# Editing a nanobody against a Macrococcus iron chaperone

The target, an iron chaperone from an unclassified Macrococcus, or possibly one domain of it: MHKFDPFFDKLEDVNQLGKVQDLFEWVENTFPQLEREFKWNTPMYSDHGTFILGVSTAKAHISIAPENKTMERFKDKIEAAGYTQTAGLFKVKWKQEFDYNLLKEMIEYNIEDKKDVETFWRK

The starting nanobody binder, numbered sequentially along its chain: QVQLVESGGALVQPGGSLRLSCAASGFTVRNKGMRWYRQAPGKEREWVAGMAAGDGRTSYEDSVKGRFTISRDDARNTVYLQMNSLKPEDTAVYYCNVGLYRDYWGQGTQVTVSS

A model of the two together, with the target as the first chain:
């Protein structure tokens, strides 16, 4: 049983499912310290109980949520990668490739910046 | 077919050392994030150590930092956990893990630290 199975079961398109699974596999291969969380029907990763990364989907894209502080820090790189963004997340269209170098930088930043955070969210 | 086989668990006195092995087949350990977990009686399984794919960056749960070392032998397709300065609280069944599209776990190997 995979903790994200409820989320995978809702993805009917085989290519979309494969793309999301490839993202999660990459996260777990690159950051084996992260733990899977499934909260509010949303797959997430945490480090020592604090939120690091969340992923959701929509008809046109995958949404990746690294918290507002990280969005602000990486705003220009996210735009240069070709992703639209809000204050709290950026969107990767199903036909766009993941920028894994950027993702790695953002997750590394969150792990270090939140190393002493004891709550699920930043304050 | 993916398979993970842990070995090396034993009874050891406090302060002792032990080396666990996780022999893998069906995939290349260098290409995957590899993890050690442990489960003490009556407790949930907890993450102990991890090694990233490729570059082999390591990470450890705070209570084992400086005492445990995860390593990898790519030629033998095997991951190790060197455990030094063992304490009674390290008593647990130790599991190695790889996450592909499903979690794969070994059968576990028992480590008992007792005087």
């Amino acid at each position: 049983m995979h903790k994200f199975d409820p989320f995978f079961d809702k993805l009917e398109d085989v290519n979309q499912l494969g793309k999301v699974q490839d993202l999660f596999e990459w996260v777990e291969n690159t950051f084996p310290q992260l733990e899977r969380e499934f909260k509010w029907n949303t797959p997430m990763y945490s480090d020592h109980g604090t939120f690091i990364l969340g992923v959701s989907t929509a008809k046109a894209h995958i949404s990746i949520a690294p918290e507002n502080k990280t969005m602000e820090r990486f705003k220009d790189k996210i735009e240069a990668a070709g992703y639209t963004q809000t204050a709290g997340l950026f969107k990767v269209k199903w036909k766009q490739e993941f920028d894994y170098n950027l993702l790695k930088e953002m997750i590394e930043y969150n792990i270090e910046d939140k190393k002493d955070v004891e709550t699920f969210w930043r304050k | 077919q993916v398979q993970l086989v842990e070995s090396g668990g034993a009874l050891v006195q406090p302060g002792g050392s032990l080396r666990l092995s996780c022999a893998a087949s069906g995939f290349t350990v260098r290409n995957k994030g590899m993890r050690w977990y442990r489960q003490a009686p009556g407790k949930e399984r907890e993450w102990v150590a991890g090694m990233a794919a490729g570059d082999g960056r390591t990470s450890y749960e705070d209570s084992v930092k400086g005492r445990f070392t995860i390593s990898r032998d790519d030629a033998r397709n095997t991951v190790y956990l060197q455990m030094n300065s063992l304490k009674p609280e390290d008593t647990a069944v130790y599991y190695c893990n790889v996450g592909l599209y499903r979690d794969y776990w070994g059968q576990g190997t028992q480590v008992t630290v007792s005087s």

Every structure and effect described here came from computational prediction rather than measurement.

1. The first mutant put leucine in place of Lys32, a binder CDR1 residue that formed a salt bridge with the target's Glu25. The edit probably left the binder holding the target far less tightly. No reliable complex emerged, perhaps because a hydrocarbon side chain could not pair with the glutamate's charge.

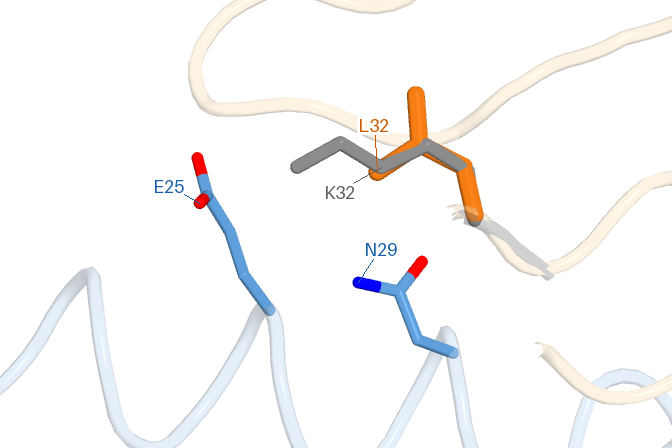
Leucine in place of binder Lys32 near target Glu25 and Asn29, with the old side chain gray, the new one orange and target residues blue. Here and below, any dashes link polar atoms that lie close in one sampled model; a bond that most other predictions lack is treated as absent in the text.

2. This mutant had proline in place of Gly33 in CDR1 and leucine in place of Asp103 in CDR3. The glycine's backbone had hydrogen-bonded to target Asn29, and the aspartate had formed a salt bridge with target Arg36. The model suggested that the pair severely hindered recognition, and the binder's position became uncertain. Proline constrains the backbone and leucine lacks charge, so either could have been responsible.

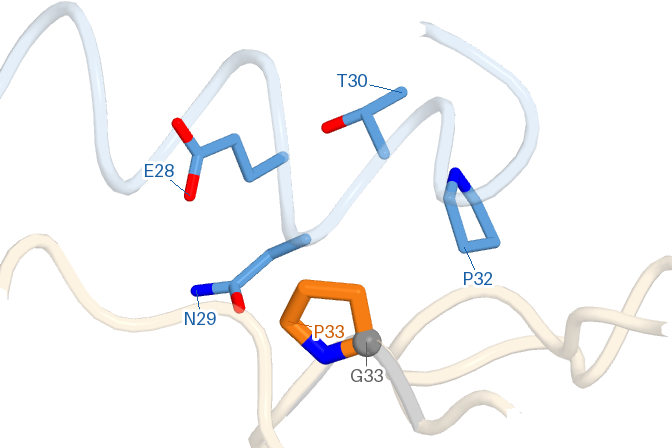
Proline in place of binder Gly33, overlaid on the earlier pose near target Glu28, Asn29, Thr30 and Pro32.

3. Two CDR2 edits came together: isoleucine in place of Met51, which grazed target Pro32, and serine in place of Ala52, which rested against target Thr30. The binder was now predicted to bind more readily, and this mutant became the running best. Ile51 stayed peripheral, while Ser52 touched both Thr30 and Pro32. A closer fit to this target loop may have helped, though neither edit was tested alone.

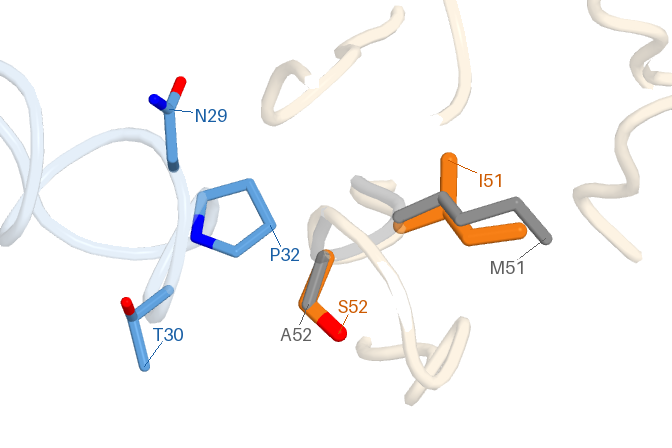
Isoleucine in place of binder Met51 and serine in place of Ala52, near target Asn29, Thr30 and Pro32.

4. Also in CDR2, the binder received serine in place of Gly50, which lightly brushed target Pro32, and threonine in place of Ser52, which lay against Thr30 and Pro32. The predicted verdict for binding was severe impairment, with no dependable docking arrangement. Both edits added bulk, so one or both may have crowded the target loop.

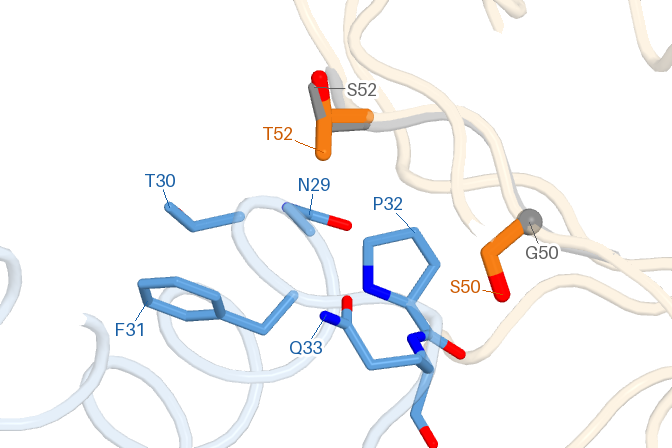
Serine in place of binder Gly50 and threonine in place of Ser52, overlaid on the earlier pose near target residues Asn29 through Gln33.

5. This mutant carried glycine in place of Ala53, a CDR2 residue that nestled against target Asn29 and shared a backbone-to-backbone hydrogen bond with it. Binding was probably far looser than for the running best, and the model could not settle on a complex. Glycine can make the same backbone bond, so the likelier costs were the missing methyl group and a more flexible loop.

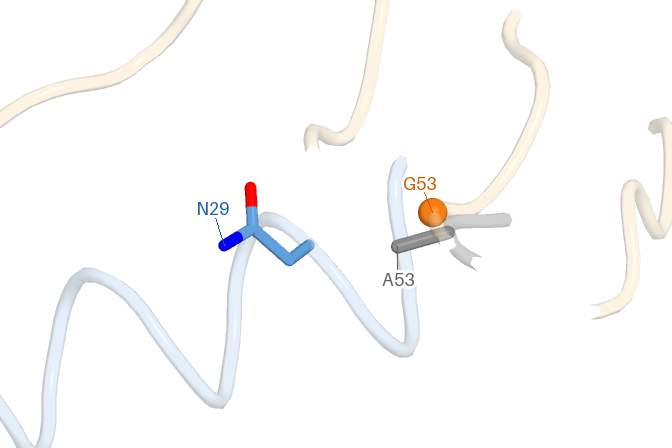
Glycine in place of binder Ala53, beside target Asn29.

6. Proline in place of Ala53 was combined with phenylalanine in place of Asp103. The old binder residues had contacted target Asn29 and Arg36, respectively. Predicted engagement waned sharply, leaving no trustworthy pose. Proline may have distorted the backbone pairing, and phenylalanine could not form the aspartate's salt bridge, but their effects could not be separated.

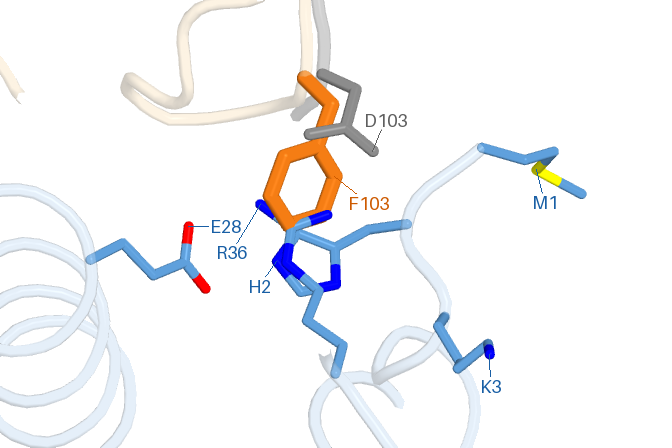
Phenylalanine in place of binder Asp103, overlaid on the earlier pose near target Met1, His2, Lys3, Glu28 and Arg36.

7. The edit here was tyrosine in place of Arg35 in CDR1. The arginine had hydrogen-bonded to the backbone of target Glu28 and Pro32 and leaned on the proline. The mutant probably bound far less tightly, and its placement was unresolved. Arginine's flexible chain ends in several hydrogen-bond donors suited to backbone oxygens, an arrangement that a rigid ring with one hydroxyl was unlikely to reproduce.

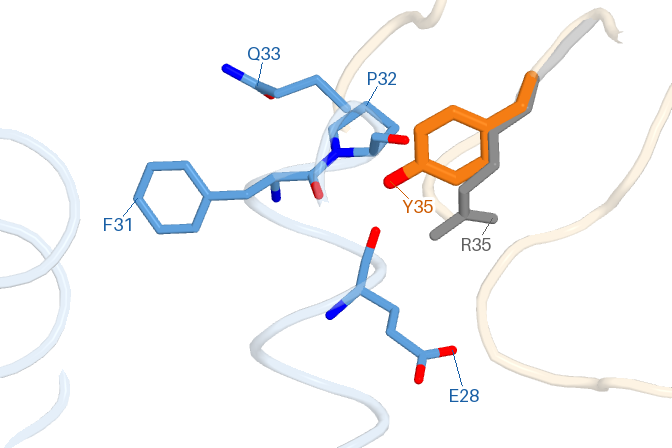
Tyrosine in place of binder Arg35, overlaid on the earlier pose near target Glu28, Phe31, Pro32 and Gln33.

8. This mutant had threonine in place of Lys32, the binder's salt-bridge partner for target Glu25. The model suggested that the edit greatly hindered recognition, and it offered no credible complex. Threonine is polar but short and neutral. Together with the leucine result, this implied that the position needed lysine's charge, its reach or both.

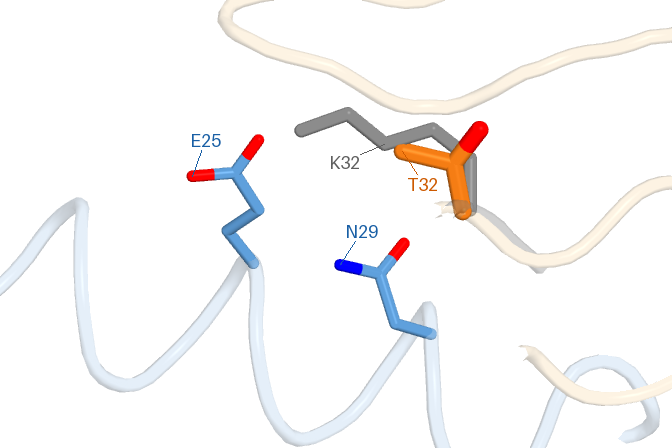
Threonine in place of binder Lys32, overlaid on the earlier pose near target Glu25 and Asn29.

9. CDR3 received tyrosine in place of Gly99, which had only skimmed target Glu28, Asn29 and Arg36. The binder was now expected to bind more readily, making this the running best. Tyr99 hydrogen-bonded to target His2 and lay against His2, Glu25, Glu28 and Arg36, apparently filling space that glycine had left empty. Elsewhere, binder Asp55 gained a salt bridge with target Lys104, and binder Tyr101 gained a hydrogen bond and close contact with Glu25. Binder Tyr37 lost its hold on target Glu35.

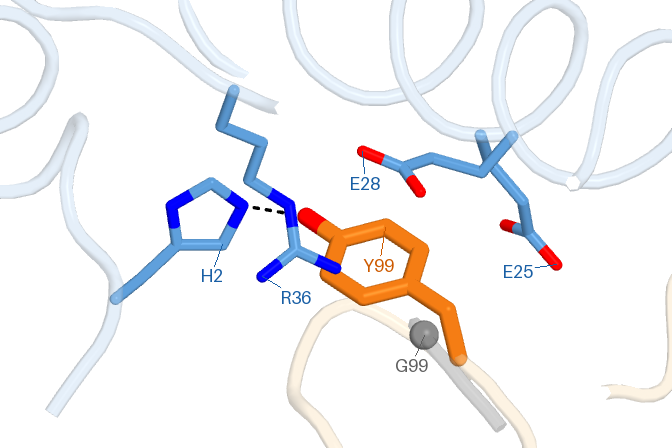
Tyrosine in place of binder Gly99, among target His2, Glu25, Glu28 and Arg36.

10. Proline in place of Gly33 was paired with glutamine in place of Arg35. The binder's glycine had bonded to target Asn29, while its arginine held the backbone of Glu28 and Pro32 and by now also formed a salt bridge with Glu28. The computed verdict was heavy impairment, without a convincing bound structure. Shorter, neutral glutamine could not supply that salt bridge, though the proline alone might have explained the result.

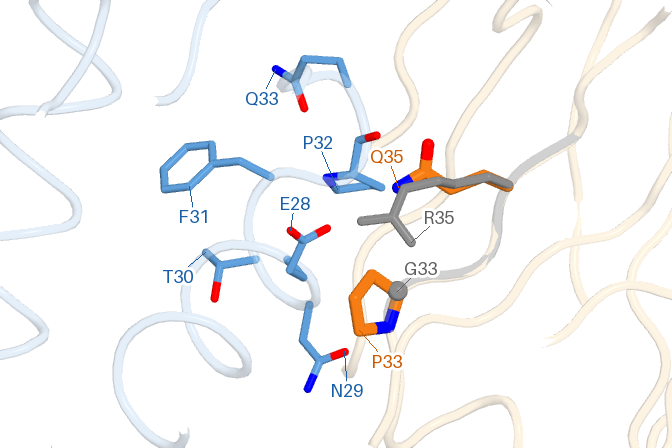
Proline in place of binder Gly33 and glutamine in place of Arg35, overlaid on the earlier pose near target residues Glu28 through Gln33.

11. This mutant carried lysine in place of Leu100, a CDR3 residue in marginal contact with target Glu25. Binding was probably tighter than for the running best, which it replaced. Lys100 remained just as marginal, and the only new feature was binder Arg35 lying near the like-charged target Arg36. The contacts did not explain the gain, although a polar, positive side chain may have suited the acidic surroundings better than leucine.

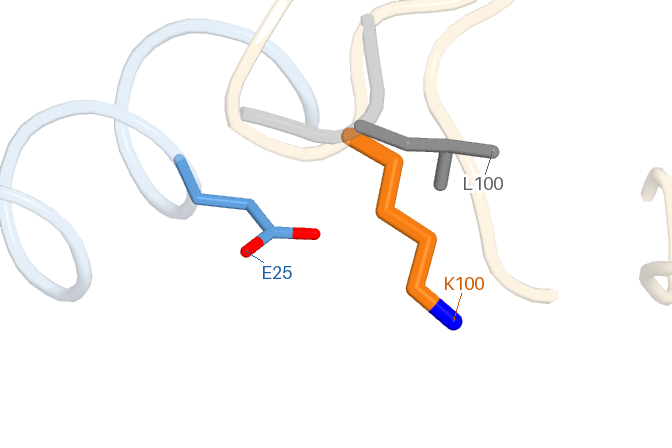
Lysine in place of binder Leu100, near target Glu25.

12. The binder took tyrosine in place of Ser52 and leucine in place of Tyr101. The serine had touched target Thr30, while the CDR3 tyrosine had rested on Gln21 and Glu25 and hydrogen-bonded to Asp22 and Glu25. Modelled engagement fell steeply, and no pose could be trusted. A large ring may not have fitted at position 52, and leucine lacked the ring and hydroxyl of Tyr101. Either change could have dominated.

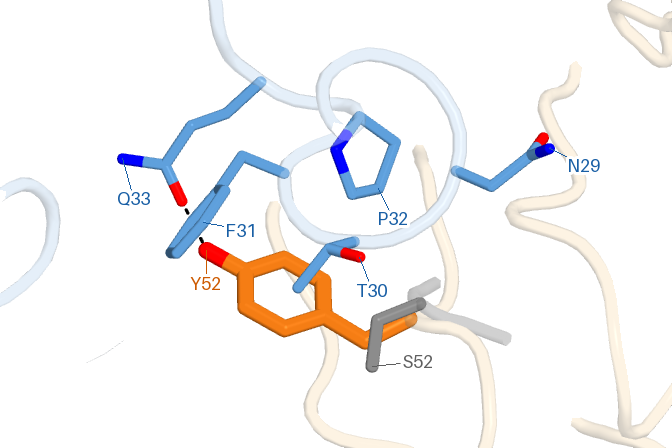
Tyrosine in place of binder Ser52, near target residues Asn29 through Gln33.

13. This mutant combined glutamine in place of Ser59 in CDR2, which touched target Gln33, with phenylalanine in place of Tyr99, which bonded to His2 and lay against His2, Glu25, Glu28 and Arg36. It probably bound far less tightly. Gln59 kept its contact, but Phe99 lost the His2 hydrogen bond and the Arg36 contact, and binder Asp55 lost its salt bridge with target Lys104. The missing hydroxyl was a plausible cause, though the glutamine could not be excluded.

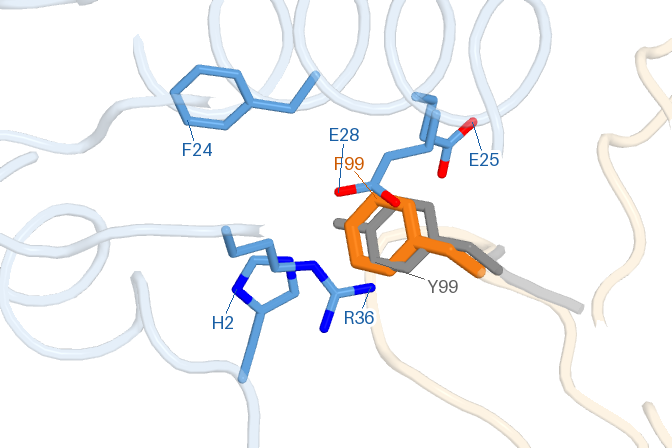
Phenylalanine in place of binder Tyr99, among target His2, Phe24, Glu25, Glu28 and Arg36.

14. Proline in place of Gly33, whose backbone bonded to target Asn29, was now tested alone. The model suggested that it badly hindered recognition, and the binder found no definite position. Proline lacks an amide hydrogen and adds a rigid ring, which probably disrupted the close approach to Asn29. This edit could therefore have accounted for both earlier double mutants that contained it.

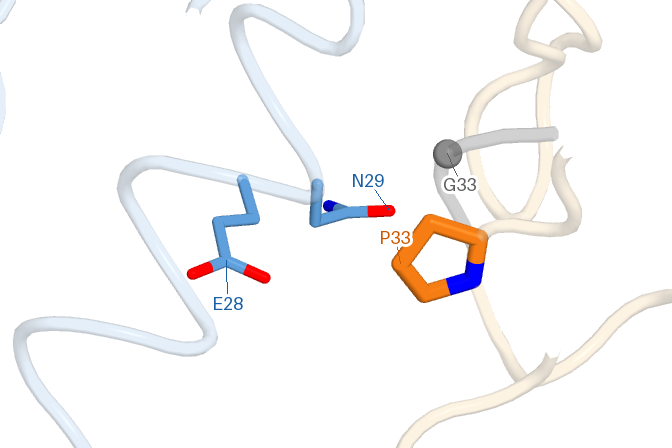
Proline in place of binder Gly33, near target Glu28 and Asn29.

15. This mutant had methionine in place of Arg57 in CDR2 and histidine in place of Lys100. The arginine had hydrogen-bonded to the backbone of target Thr30 while sitting near the like-charged Lys104, and the binder's lysine had only grazed Glu25. The binder was now predicted to bind more readily, and both edits joined the running best. Met57 made no lasting contact, whereas His100 hydrogen-bonded to Glu25. Binder Tyr101 gained a backbone hydrogen bond with Glu25 but lost its packing there and its bond to Asp22. Relieved repulsion, the new bonds or both may have helped.

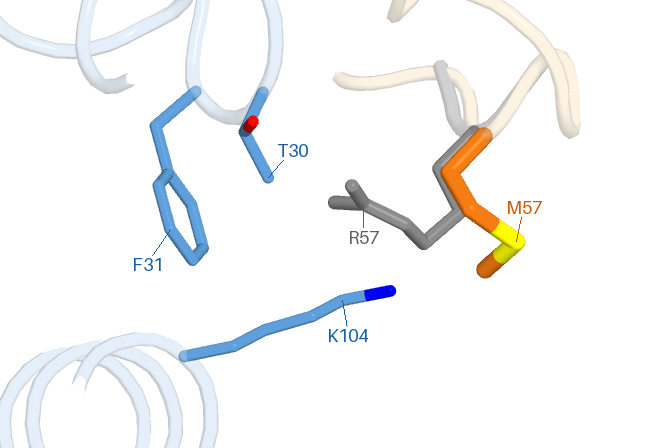
Methionine in place of binder Arg57, near target Thr30, Phe31 and Lys104.

16. The binder received lysine in place of Tyr101, which lay against target Gln21 and made a backbone hydrogen bond with Glu25. The predicted verdict for binding was impairment. Lys101 only brushed Glu25, and binder Tyr99 lost its His2 bond and Arg36 contact, although binder Arg35 no longer sat close to that arginine. The ring may have steadied CDR3 in a way that extra positive charge could not.

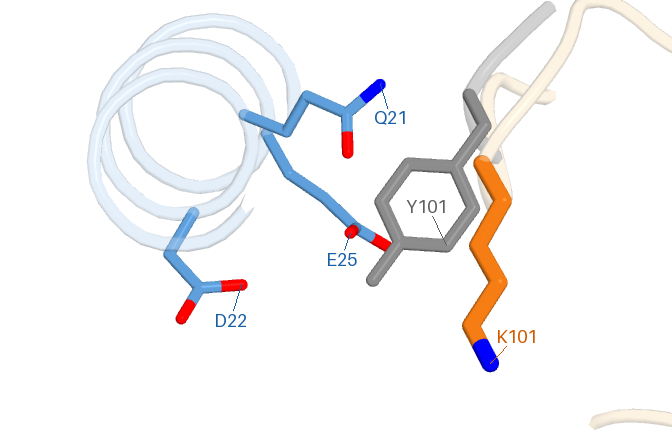
Lysine in place of binder Tyr101, near target Gln21, Asp22 and Glu25.

17. This mutant put alanine in place of Asp55, the CDR2 residue in a salt bridge with target Lys104. Binding was probably looser than for the running best. Ala55 had no persistent contact with the target, suggesting that the charge pair had been contributing.

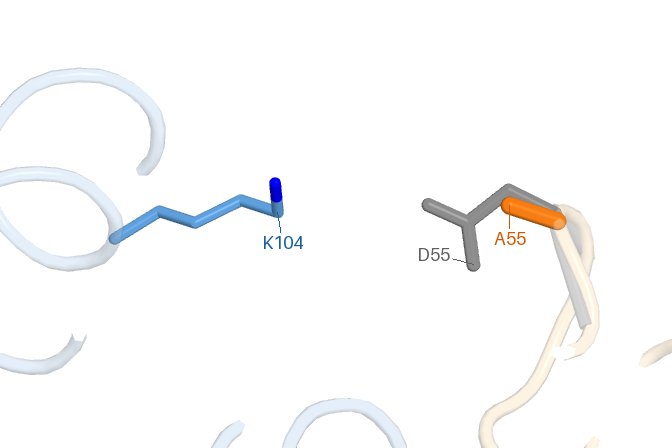
Alanine in place of binder Asp55, near target Lys104.

The best design overall was mutant 15, which carried Ile51, Ser52, Met57, Tyr99 and His100. It had a confidently modelled interface and was predicted to bind far better than the starting design.

Its sequence: QVQLVESGGALVQPGGSLRLSCAASGFTVRNKGMRWYRQAPGKEREWVAGISAGDGMTSYEDSVKGRFTISRDDARNTVYLQMNSLKPEDTAVYYCNVYHYRDYWGQGTQVTVSS

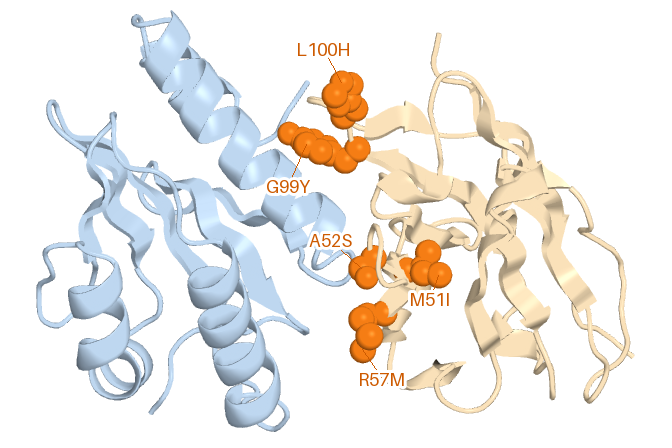
The whole final complex, with the target pale blue, the binder pale orange and side chains that differ from the start shown as orange spheres.

The predictions favored a binder that met the target's helix and loop from Gln21 to Gln33 with well-placed polar groups. Binder Lys32 and Arg35 supplied long, positive side chains for target Glu25 and Glu28, with Arg35 also holding the target backbone. Binder Asp55 and Asp103 supplied negative partners for target Lys104 and Arg36, though Asp103 was never changed alone. Near target Asn29 and Thr30, the model preferred small binder residues: glycine at 33, serine at 52 and alanine at 53. Binder Trp47 and Ser59 rested against target Gln33.

In CDR3, the predictions favored tyrosine at 99 to fill space and reach target His2, a polar residue at 100 beside Glu25, and tyrosine at 101 against Gln21. They disfavored proline at binder position 33, glycine at 53, lysine at 101, and neutral replacements for Lys32, Arg35 or Asp55. Evidence from paired edits also cautioned, less firmly, against added bulk at 50 or 52, loss of the Tyr99 hydroxyl, and positive charge at 57 beside target Lys104.